A binder for this site on the Hippea methylated-DNA/protein-cysteine methyltransferase has to cope with long, positively charged side chains set among small residues, tyrosines and polar loops. Charge pairing, hydrogen bonding and nonpolar packing all have to share that surface. The structures and outcomes described here are unverified predictions from a structural model, not measurements.

Target sequence: MSSKFFIDTPFDRFLVFDLNNGRIDRIFFSCQLEGQPLHGNLKRCVEYIFDSGDFSCFDYRLLNNSLISQKARMLQGFLISTKTGQTFSYSDVADKVFGSKNYARAVASMLRANPFVFFVACHRVLAKNGIGGYSAGVELKRKILKWEALKGDDYV

Starting 79-residue minibinder: SEELEDRLPALAEFIKEMGFSPAFAQVLLDFGRQNPAFLKAMADEDDPEFERLLRQFLRDRGLEDQFAGEADRMMDFSA

This is the structural model for those sequences.
Amino acid sequence: MSSKFFIDTPFDRFLVFDLNNGRIDRIFFSCQLEGQPLHGNLKRCVEYIFDSGDFSCFDYRLLNNSLISQKARMLQGFLISTKTGQTFSYSDVADKVFGSKNYARAVASMLRANPFVFFVACHRVLAKNGIGGYSAGVELKRKILKWEALKGDDYV
Amino acid sequence: SEELEDRLPALAEFIKEMGFSPAFAQVLLDFGRQNPAFLKAMADEDDPEFERLLRQFLRDRGLEDQFAGEADRMMDFSA
């Protein structure tokens, strides 16, 4: 059974989890209340992440990857390994994940299609000449990056 | 060199991730095979040159109206 659960964020947006049989089909930002309030262990983990910037409590095995390509899964694996406050260029990611900077535009397309925003941290990938794009909007990306920079300093 | 040897496969992957129609995908792959400058502009992330070469190619073949929407999507990856 598929249901939506929302939680308030420090970014003046709700974060919405689309759950199906204990798996997460999608995570997205919304300006509107969608579904029911998030609760349980996932709520506690997400609240801890907002307070600490530490994503280690999140169980990435909950993400349902059945509808994304093998290359998109490889990109997801890299992004999951990144840490709060880190940033990368599209071409750096292309080189690290696919062995060639020529894949930078393919990376951008995969990141635009990311079904699990925030947790699969596409916001950490920037253009050479600026912030780049973000599926939920550049202003939100900027807020998330600012928040991550503050939380990342707590680990130094 | 990865700039020369991997460019066409990288274009093919970009086309796949964009989900272009089979007709547009074939046109792009044929253009990429025949035009090293287009592949170089892609690899260098030279967006103005990449767009210029694509639009010129489509115009020269009378395909600009047919693929206008997909060409616009192709250029909107940085937004």
């Amino acid at each position: 059974m598929s249901s939506k659960f929302f939680i308030d964020t420090p970014f003046d947006r709700f974060l919405v989890f689309d759950l199906n049989n204990g798996r997460i089909d999608r995570i997205f930002f919304s300006c509107q209340l969608e579904g029911q309030p998030l609760h349980g262990n996932l709520k506690r983990c997400v609240e801890y992440i907002f307070d600490s910037g530490d994503f280690s409590c999140f169980d990435y095995r909950l993400l349902n990857n059945s509808l994304i390509s093998q290359k998109a899964r490889m990109l997801q694996g890299f992004l999951i390994s990144t840490k709060t406050g880190q940033t990368f260029s599209y071409s750096d990611v292309a080189d690290k994940v696919f062995g060639s900077k020529n894949y930078a535009r393919a990376v951008a397309s995969m990141l635009r299609a990311n079904p699990f925003v925030f947790f699969v941290a596409c916001h950490r990938v920037l253009a050479k000449n600026g912030i780049g794009g973000y599926s939920a909007g550049v202003e939100l990306k900027r807020k998330i990056l600012k928040w991550e920079a503050l939380k990342g300093d707590d680990y130094v | 060199s990865e700039e020369l040897e991997d460019r066409l496969p990288a274009l093919a992957e970009f086309i796949k991730e964009m989900g272009f129609s089979p007709a547009f995908a074939q046109v792009l792959l044929d253009f990429g095979r025949q035009n090293p400058a287009f592949l170089k502009a892609m690899a260098d992330e030279d967006d103005p040159e990449f767009e210029r070469l694509l639009r010129q190619f489509l115009r020269d073949r009378g395909l600009e109206d047919q693929f206008a929407g997909e060409a616009d999507r192709m250029m909107d990856f940085s937004a």

At the start, the binder's first helix laid Ala10, Glu13, Phe14 and Glu17 along the target from Asn102 to Met110, while its Met42, Asp47, Phe50 and Phe77 gathered around target Arg105. Each mutant was made from, and compared with, the best design so far, which I call the reference.

Introducing glutamate 2 to tryptophan and alanine 79 to glutamine lowered the binder's predicted affinity. Glu2, in helix 1, had no stable target contact, and the terminal Ala79 only brushed target Gly133 and Tyr134. The mutant could not be placed reliably, and those sparse contacts did not explain why.

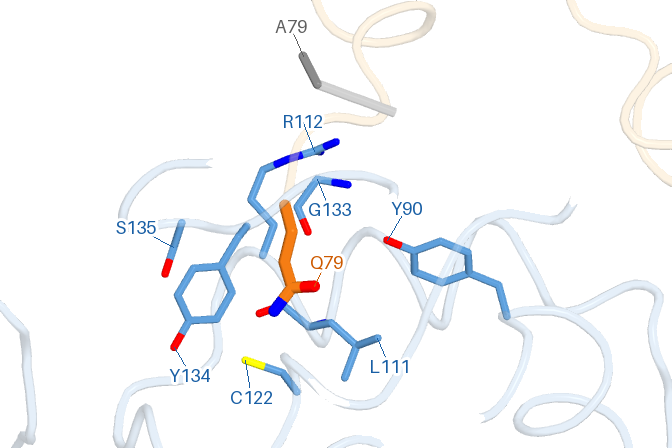
Alanine 79 to glutamine, overlaid on the reference pose near target Gly133 and Tyr134, with the old side chain gray, the new one orange and target residues blue. Throughout, dashed lines are the polar contacts of just the one model drawn; the text goes by what most predictions agree on, which may be fewer bonds.

With methionine 74 to proline in place, the binder was expected to bind far worse. Met74 had no lasting contact with the target, yet the mutant's binding mode became uncertain. Proline lacks the backbone NH that helices rely on, so it may have disrupted helix 5.

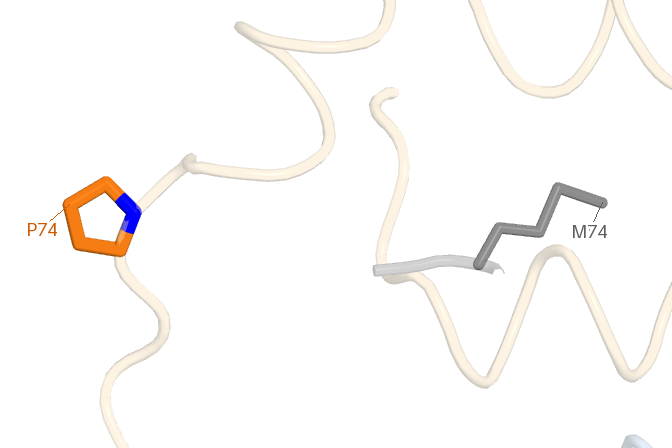
Methionine 74 to proline, overlaid on the reference pose, with no target residue close enough to draw.

Once proline 9 to isoleucine was introduced, the modelled interaction strengthened, and this mutant became the reference. Both side chains merely grazed target Tyr103, but binder Glu3 gained a hydrogen bond to target Asn102, and binder Asp6 to target Ser100 and Asn102. Removing the proline plausibly let the start of helix 1 settle against that loop.

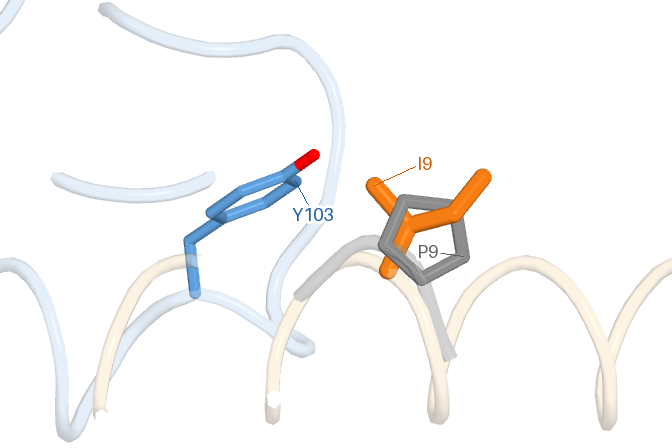
Proline 9 to isoleucine beside target Tyr103.

Introduced together, glutamate 3 to lysine and methionine 42 to glutamate were a large setback for predicted binding. Glu3 had hydrogen-bonded to target Asn102, and Met42, in helix 3, had rested on target Arg105. No dependable complex emerged, so either the charge reversal or the loss of a nonpolar side chain could have been responsible.

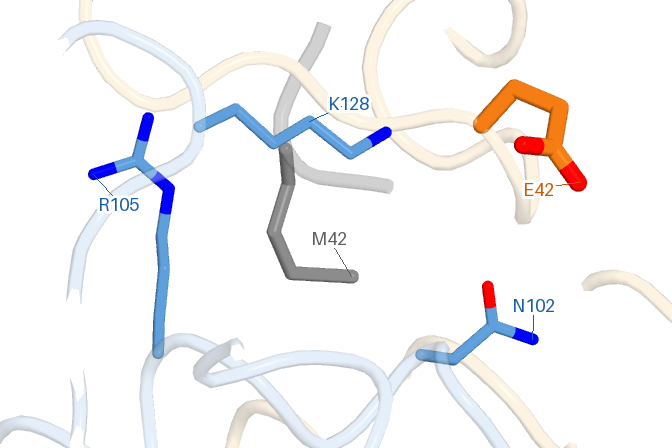
Methionine 42 to glutamate, overlaid on the reference pose near target Asn102, Arg105 and Lys128.

Introducing glutamate 45 to threonine raised the predicted affinity, and the mutation was kept. This loop position gave up a salt bridge to target Lys128, stayed against Ala104, and now also met Tyr90 and Arg105. The backbones of binder Ala41 and Asp44 gained hydrogen bonds to target Arg105, which lost its salt bridge to binder Asp47, while binder Asp46 bonded to the backbone of target Lys128. The shorter, branched residue probably seated the loop more closely.

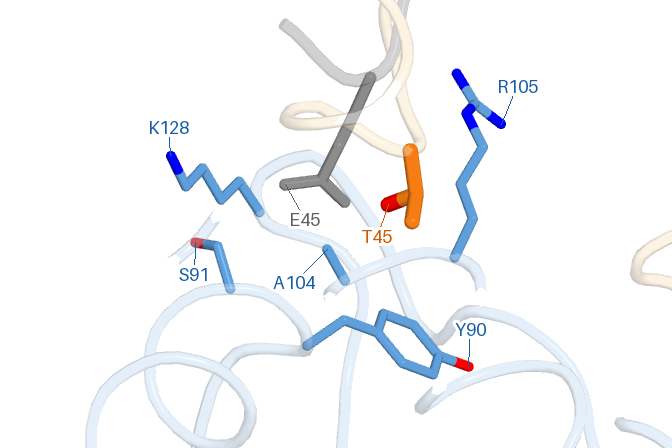
Glutamate 45 to threonine among target Tyr90, Ala104, Arg105 and Lys128.

With arginine 7 to methionine in place, computed binding was about the same, so the reference stood. This helix 1 position loosened against target Asn102, and the hydrogen bonds from binder Glu3 and Asp6 disappeared. That suggested those bonds were not the whole reason Ile9 had helped.

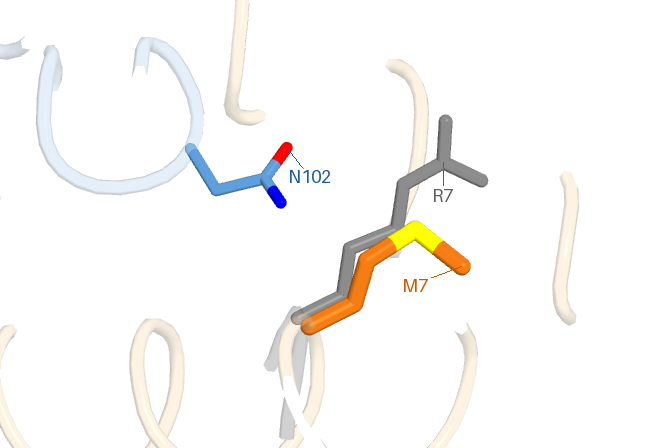
Arginine 7 to methionine beside target Asn102.

Once aspartate 44 to isoleucine and serine 78 to alanine were introduced, the modelled interaction weakened sharply. Both lay in loops. Position 44 kept its backbone bond to target Arg105, and position 78 traded a faint touch on target Tyr134 for one on Arg105. Binder Asp46 lost its bond to target Lys128, but binder Arg7 and Thr45 gained others, so the contacts explained the drop poorly.

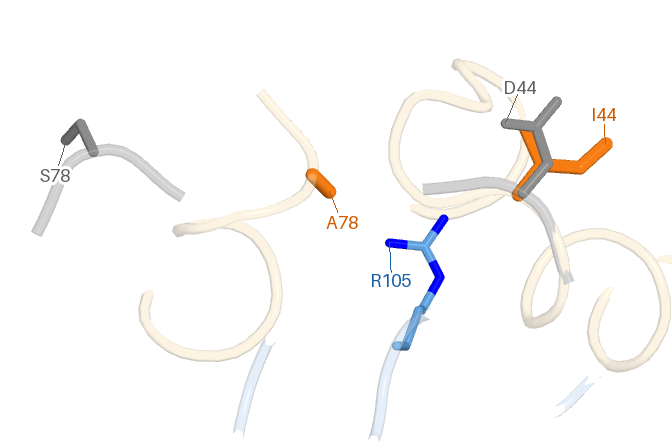
Aspartate 44 to isoleucine and serine 78 to alanine near target Arg105, with the reference overlaid on the new pose.

Introduced as a pair, methionine 42 to glutamine and threonine 45 to valine improved predicted binding, and both were carried forward. Position 42 went from leaning on target Arg105 to hydrogen-bonding it through the backbone. Val45 kept threonine's contacts with target Tyr90, Ala104 and Arg105, where a methyl may have suited better than a hydroxyl. Neither mutation was tested alone.

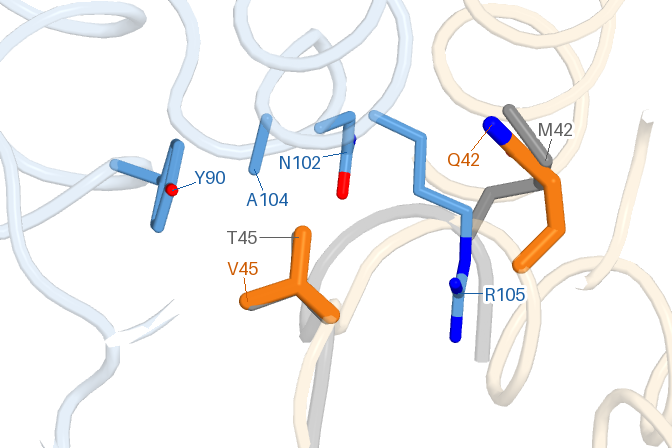
Methionine 42 to glutamine and threonine 45 to valine among target Tyr90, Asn102, Ala104 and Arg105.

Introducing aspartate 6 to asparagine and alanine 41 to proline greatly lowered the predicted affinity. Asp6 had hydrogen-bonded to target Ser100 and Asn102, and the Ala41 backbone to target Arg105. The mutant found no convincing placement. Proline may have distorted helix 3, although the lost charge at position 6 could also have mattered.

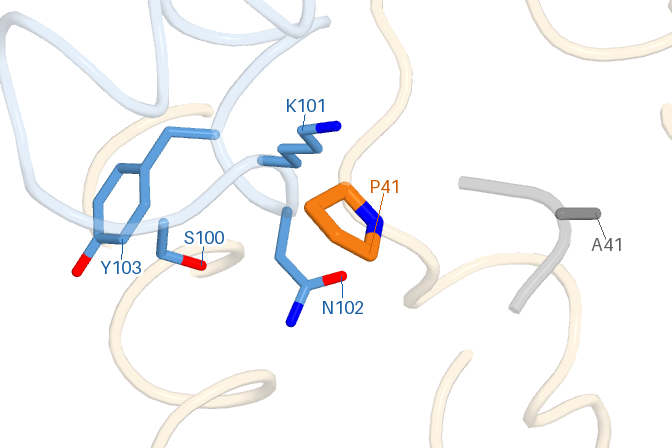
Alanine 41 to proline, overlaid on the reference pose near target Ser100 through Tyr103.

With phenylalanine 14 to leucine in place, the binder was predicted to bind far worse. The ring had reached from helix 1 to target Arg105, Ala106 and Ser109, and without it the complex was poorly defined. Leucine is also hydrophobic, so the ring's size and flat face were probably what this patch needed.

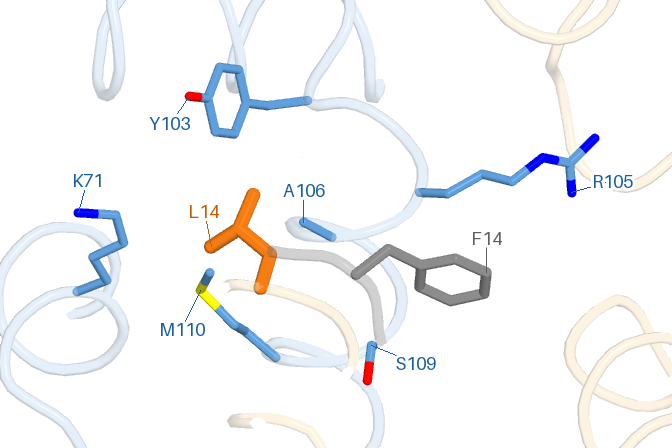
Phenylalanine 14 to leucine, overlaid on the reference pose near target Arg105, Ala106 and Ser109.

Once glutamate 3 to aspartate and phenylalanine 77 to methionine were introduced, the modelled interaction persisted essentially unaltered, and neither was kept. The shorter acid still reached target Asn102. In the binder's tail, Phe77 had lain against target Tyr90, Ala108 and Gly132, whereas methionine met Ala108 and Ser109. Binder Arg73 also moved away from the like charge of target Arg112, perhaps offsetting the lost ring.

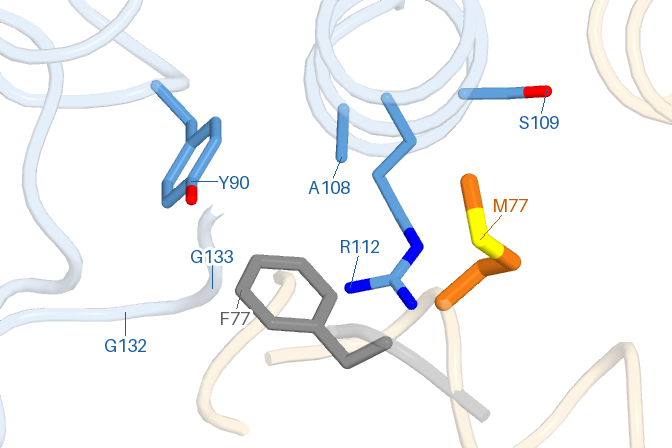
Phenylalanine 77 to methionine among target Tyr90, Ala108, Ser109 and Gly132.

Introduced together, glutamate 17 to aspartate and phenylalanine 50 to isoleucine were a major setback for computed binding. Glu17 had pressed against target Met110, and Phe50, in helix 4, against target Arg105. Both smaller replacements hardly reached the target, and binder Asp6 and Ala41 lost their hydrogen bonds. Lost reach at either position may have loosened the wider interface.

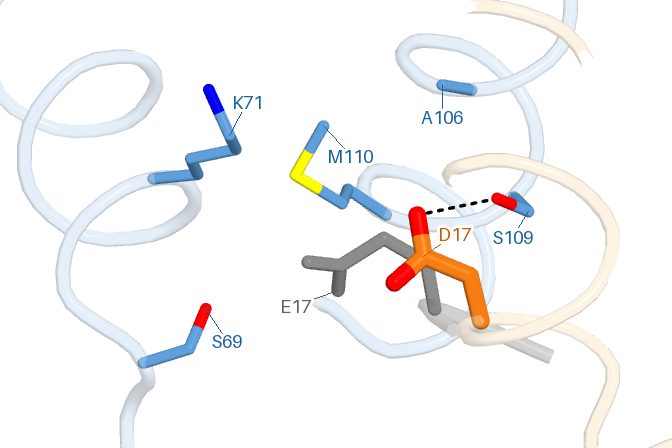
Glutamate 17 to aspartate near target Ala106, Ser109 and Met110.

Introducing aspartate 6 to glutamine and alanine 10 to histidine cut the predicted affinity severely. Asp6 had bonded to target Ser100 and Asn102, while Ala10 had nestled against target Asn102 and Tyr103. With no trustworthy arrangement to inspect, crowding by histidine was a reasonable guess, but it could not be separated from the change at position 6.

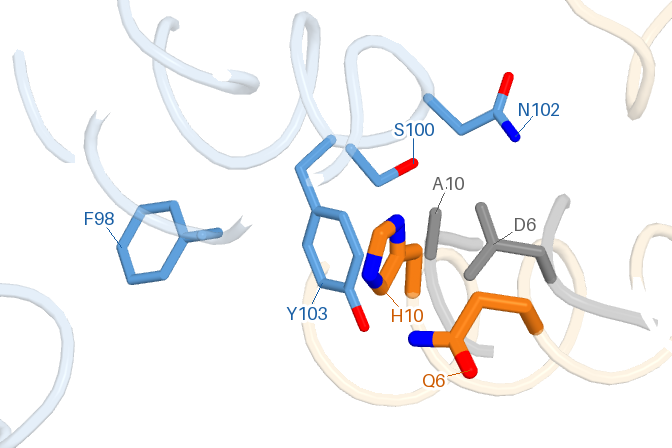
Aspartate 6 to glutamine and alanine 10 to histidine, overlaid on the reference pose near target Ser100, Asn102 and Tyr103.

With phenylalanine 77 to asparagine in place, expected binding was about the same, and the reference stayed. Aromatic packing gave way to a backbone-to-backbone hydrogen bond with target Gly133. Binder Gln42 and Ala43 gained contact with target Asn102 and Lys101, respectively, while binder Glu3, Ala41 and Gln42 lost hydrogen bonds. The tail apparently had more than one workable arrangement.

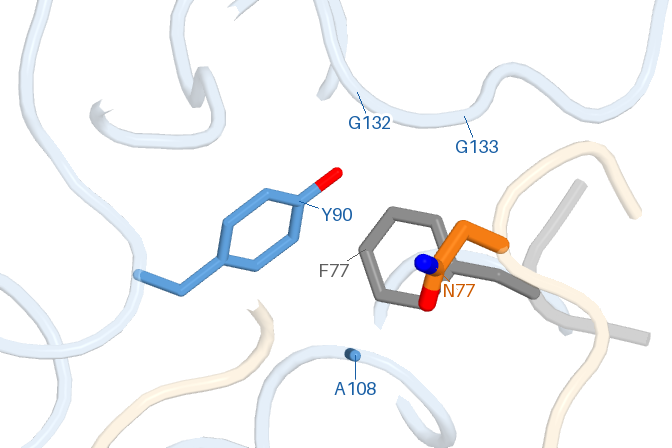
Phenylalanine 77 to asparagine among target Tyr90, Ala108, Gly132 and Gly133.

Once glutamine 42 to tryptophan and valine 45 to glutamate were introduced, the modelled interaction weakened greatly. Trp42 kept the backbone bond to target Arg105 and lay against it, but Glu45 lost valine's contacts with target Tyr90 and Ala104. Helix 1 shed some packing, and binder Ala41 its hydrogen bond. New salt bridges, from binder Asp47 to target Arg105 and binder Asp76 to target Arg112, seemingly could not make up for the poorer fit.

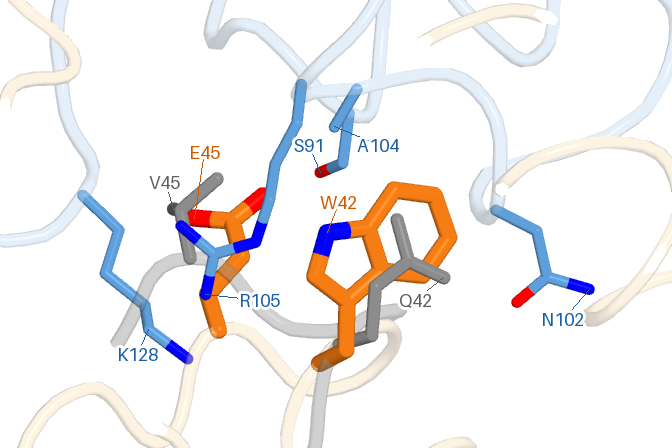
Glutamine 42 to tryptophan and valine 45 to glutamate near target Ala104 and Arg105, with the reference overlaid on the new pose.

Introduced alone, alanine 41 to lysine was a large setback for predicted binding. Ala41 had held target Arg105 through its backbone, and the mutant had no well-defined position on the target. A long cation may have been unwelcome so near target Lys101 and Arg105.

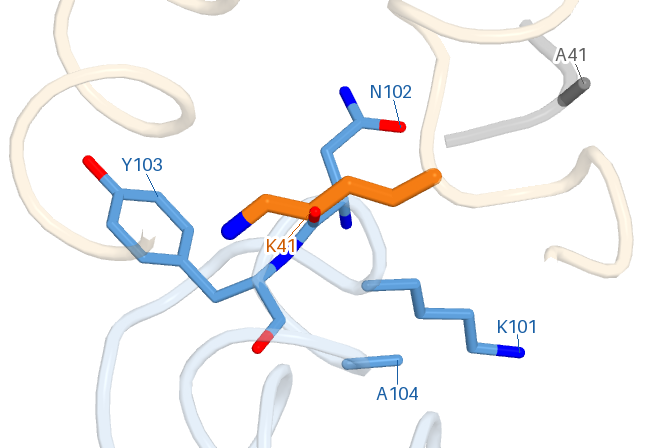
Alanine 41 to lysine, overlaid on the reference pose near target Lys101 through Ala104.

Introducing aspartate 44 to tryptophan lowered the computed affinity steeply. Asp44 had also bonded to target Arg105 through its backbone, and the mutant could not be placed with confidence. Together with the earlier isoleucine mutant, this suggested that the loop preferred a small polar or acidic residue here.

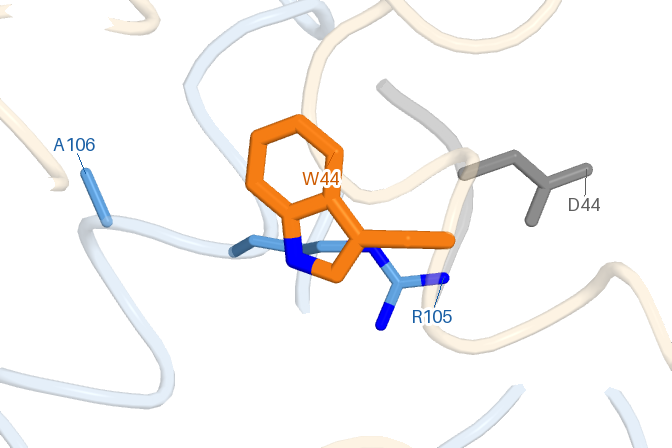
Aspartate 44 to tryptophan, overlaid on the reference pose near target Arg105 and Ala106.

With phenylalanine 14 to leucine and phenylalanine 77 to asparagine in place, the binder was expected to bind far worse. The rings that had covered target Ala106 and Ala108 were gone, and no reliable complex formed. Since Asn77 alone had been neutral and Leu14 alone very damaging, position 14 was the likely cause.

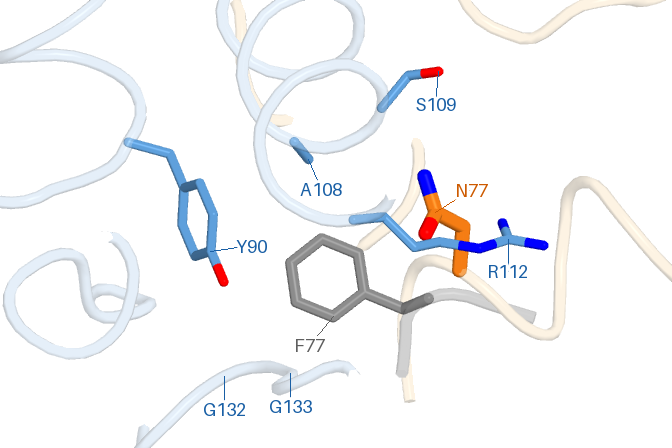
Phenylalanine 77 to asparagine, overlaid on the reference pose near target Tyr90, Ala108 and Gly132.

Once alanine 41 to isoleucine was introduced, the modelled interaction weakened. The backbone bond to target Arg105 disappeared, and Ile41 made no consistent contact in its place. A bulky, beta-branched residue may have shifted this part of helix 3.

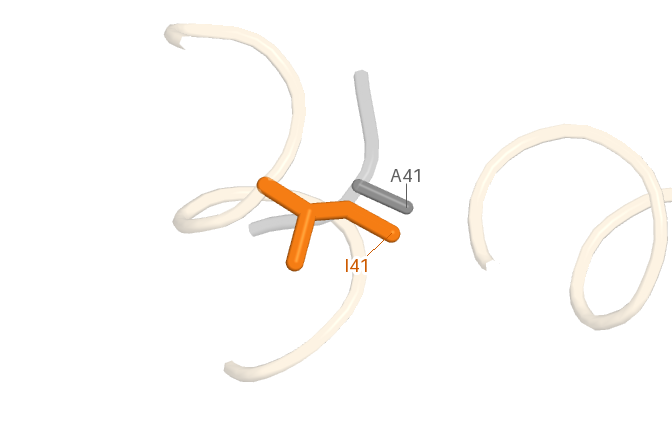
Alanine 41 to isoleucine, with no target residue close enough to draw.

The best design overall carried proline 9 to isoleucine, methionine 42 to glutamine and glutamate 45 to valine, the last by way of threonine. It was predicted to bind far better than the starting design, with a confidently modelled interface.

Final sequence: SEELEDRLIALAEFIKEMGFSPAFAQVLLDFGRQNPAFLKAQADVDDPEFERLLRQFLRDRGLEDQFAGEADRMMDFSA

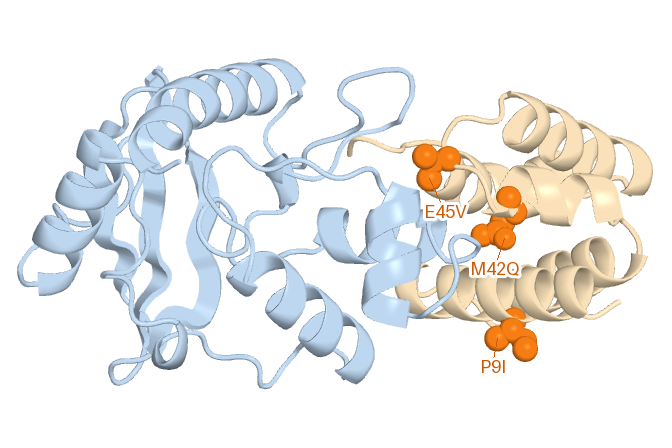
The whole final complex, with the target pale blue, the binder pale orange and side chains that differ from the start as orange spheres.

The predictions favored a binder that surrounded target Arg105, with backbone hydrogen bonds from positions 41, 42 and 44 and packing from Phe14 and Phe50. That worked best with a small alanine at 41, aspartate at 44, and glutamine at 42 paired with a compact, uncharged residue at 45 facing target Tyr90 and Ala104. In helix 1, they favored isoleucine over proline at 9 and the aromatic ring at 14. Support for the binder's hydrogen-bonding Asp6, small Ala10, long Glu17 and aromatic Phe50 came only from paired mutations, while positions 7 and 77 tolerated the replacements tried.

The predictions argued against prolines within helices, bulky residues at 41 or 44, and giving up close packing for salt bridges, however inviting the target's positive charges looked.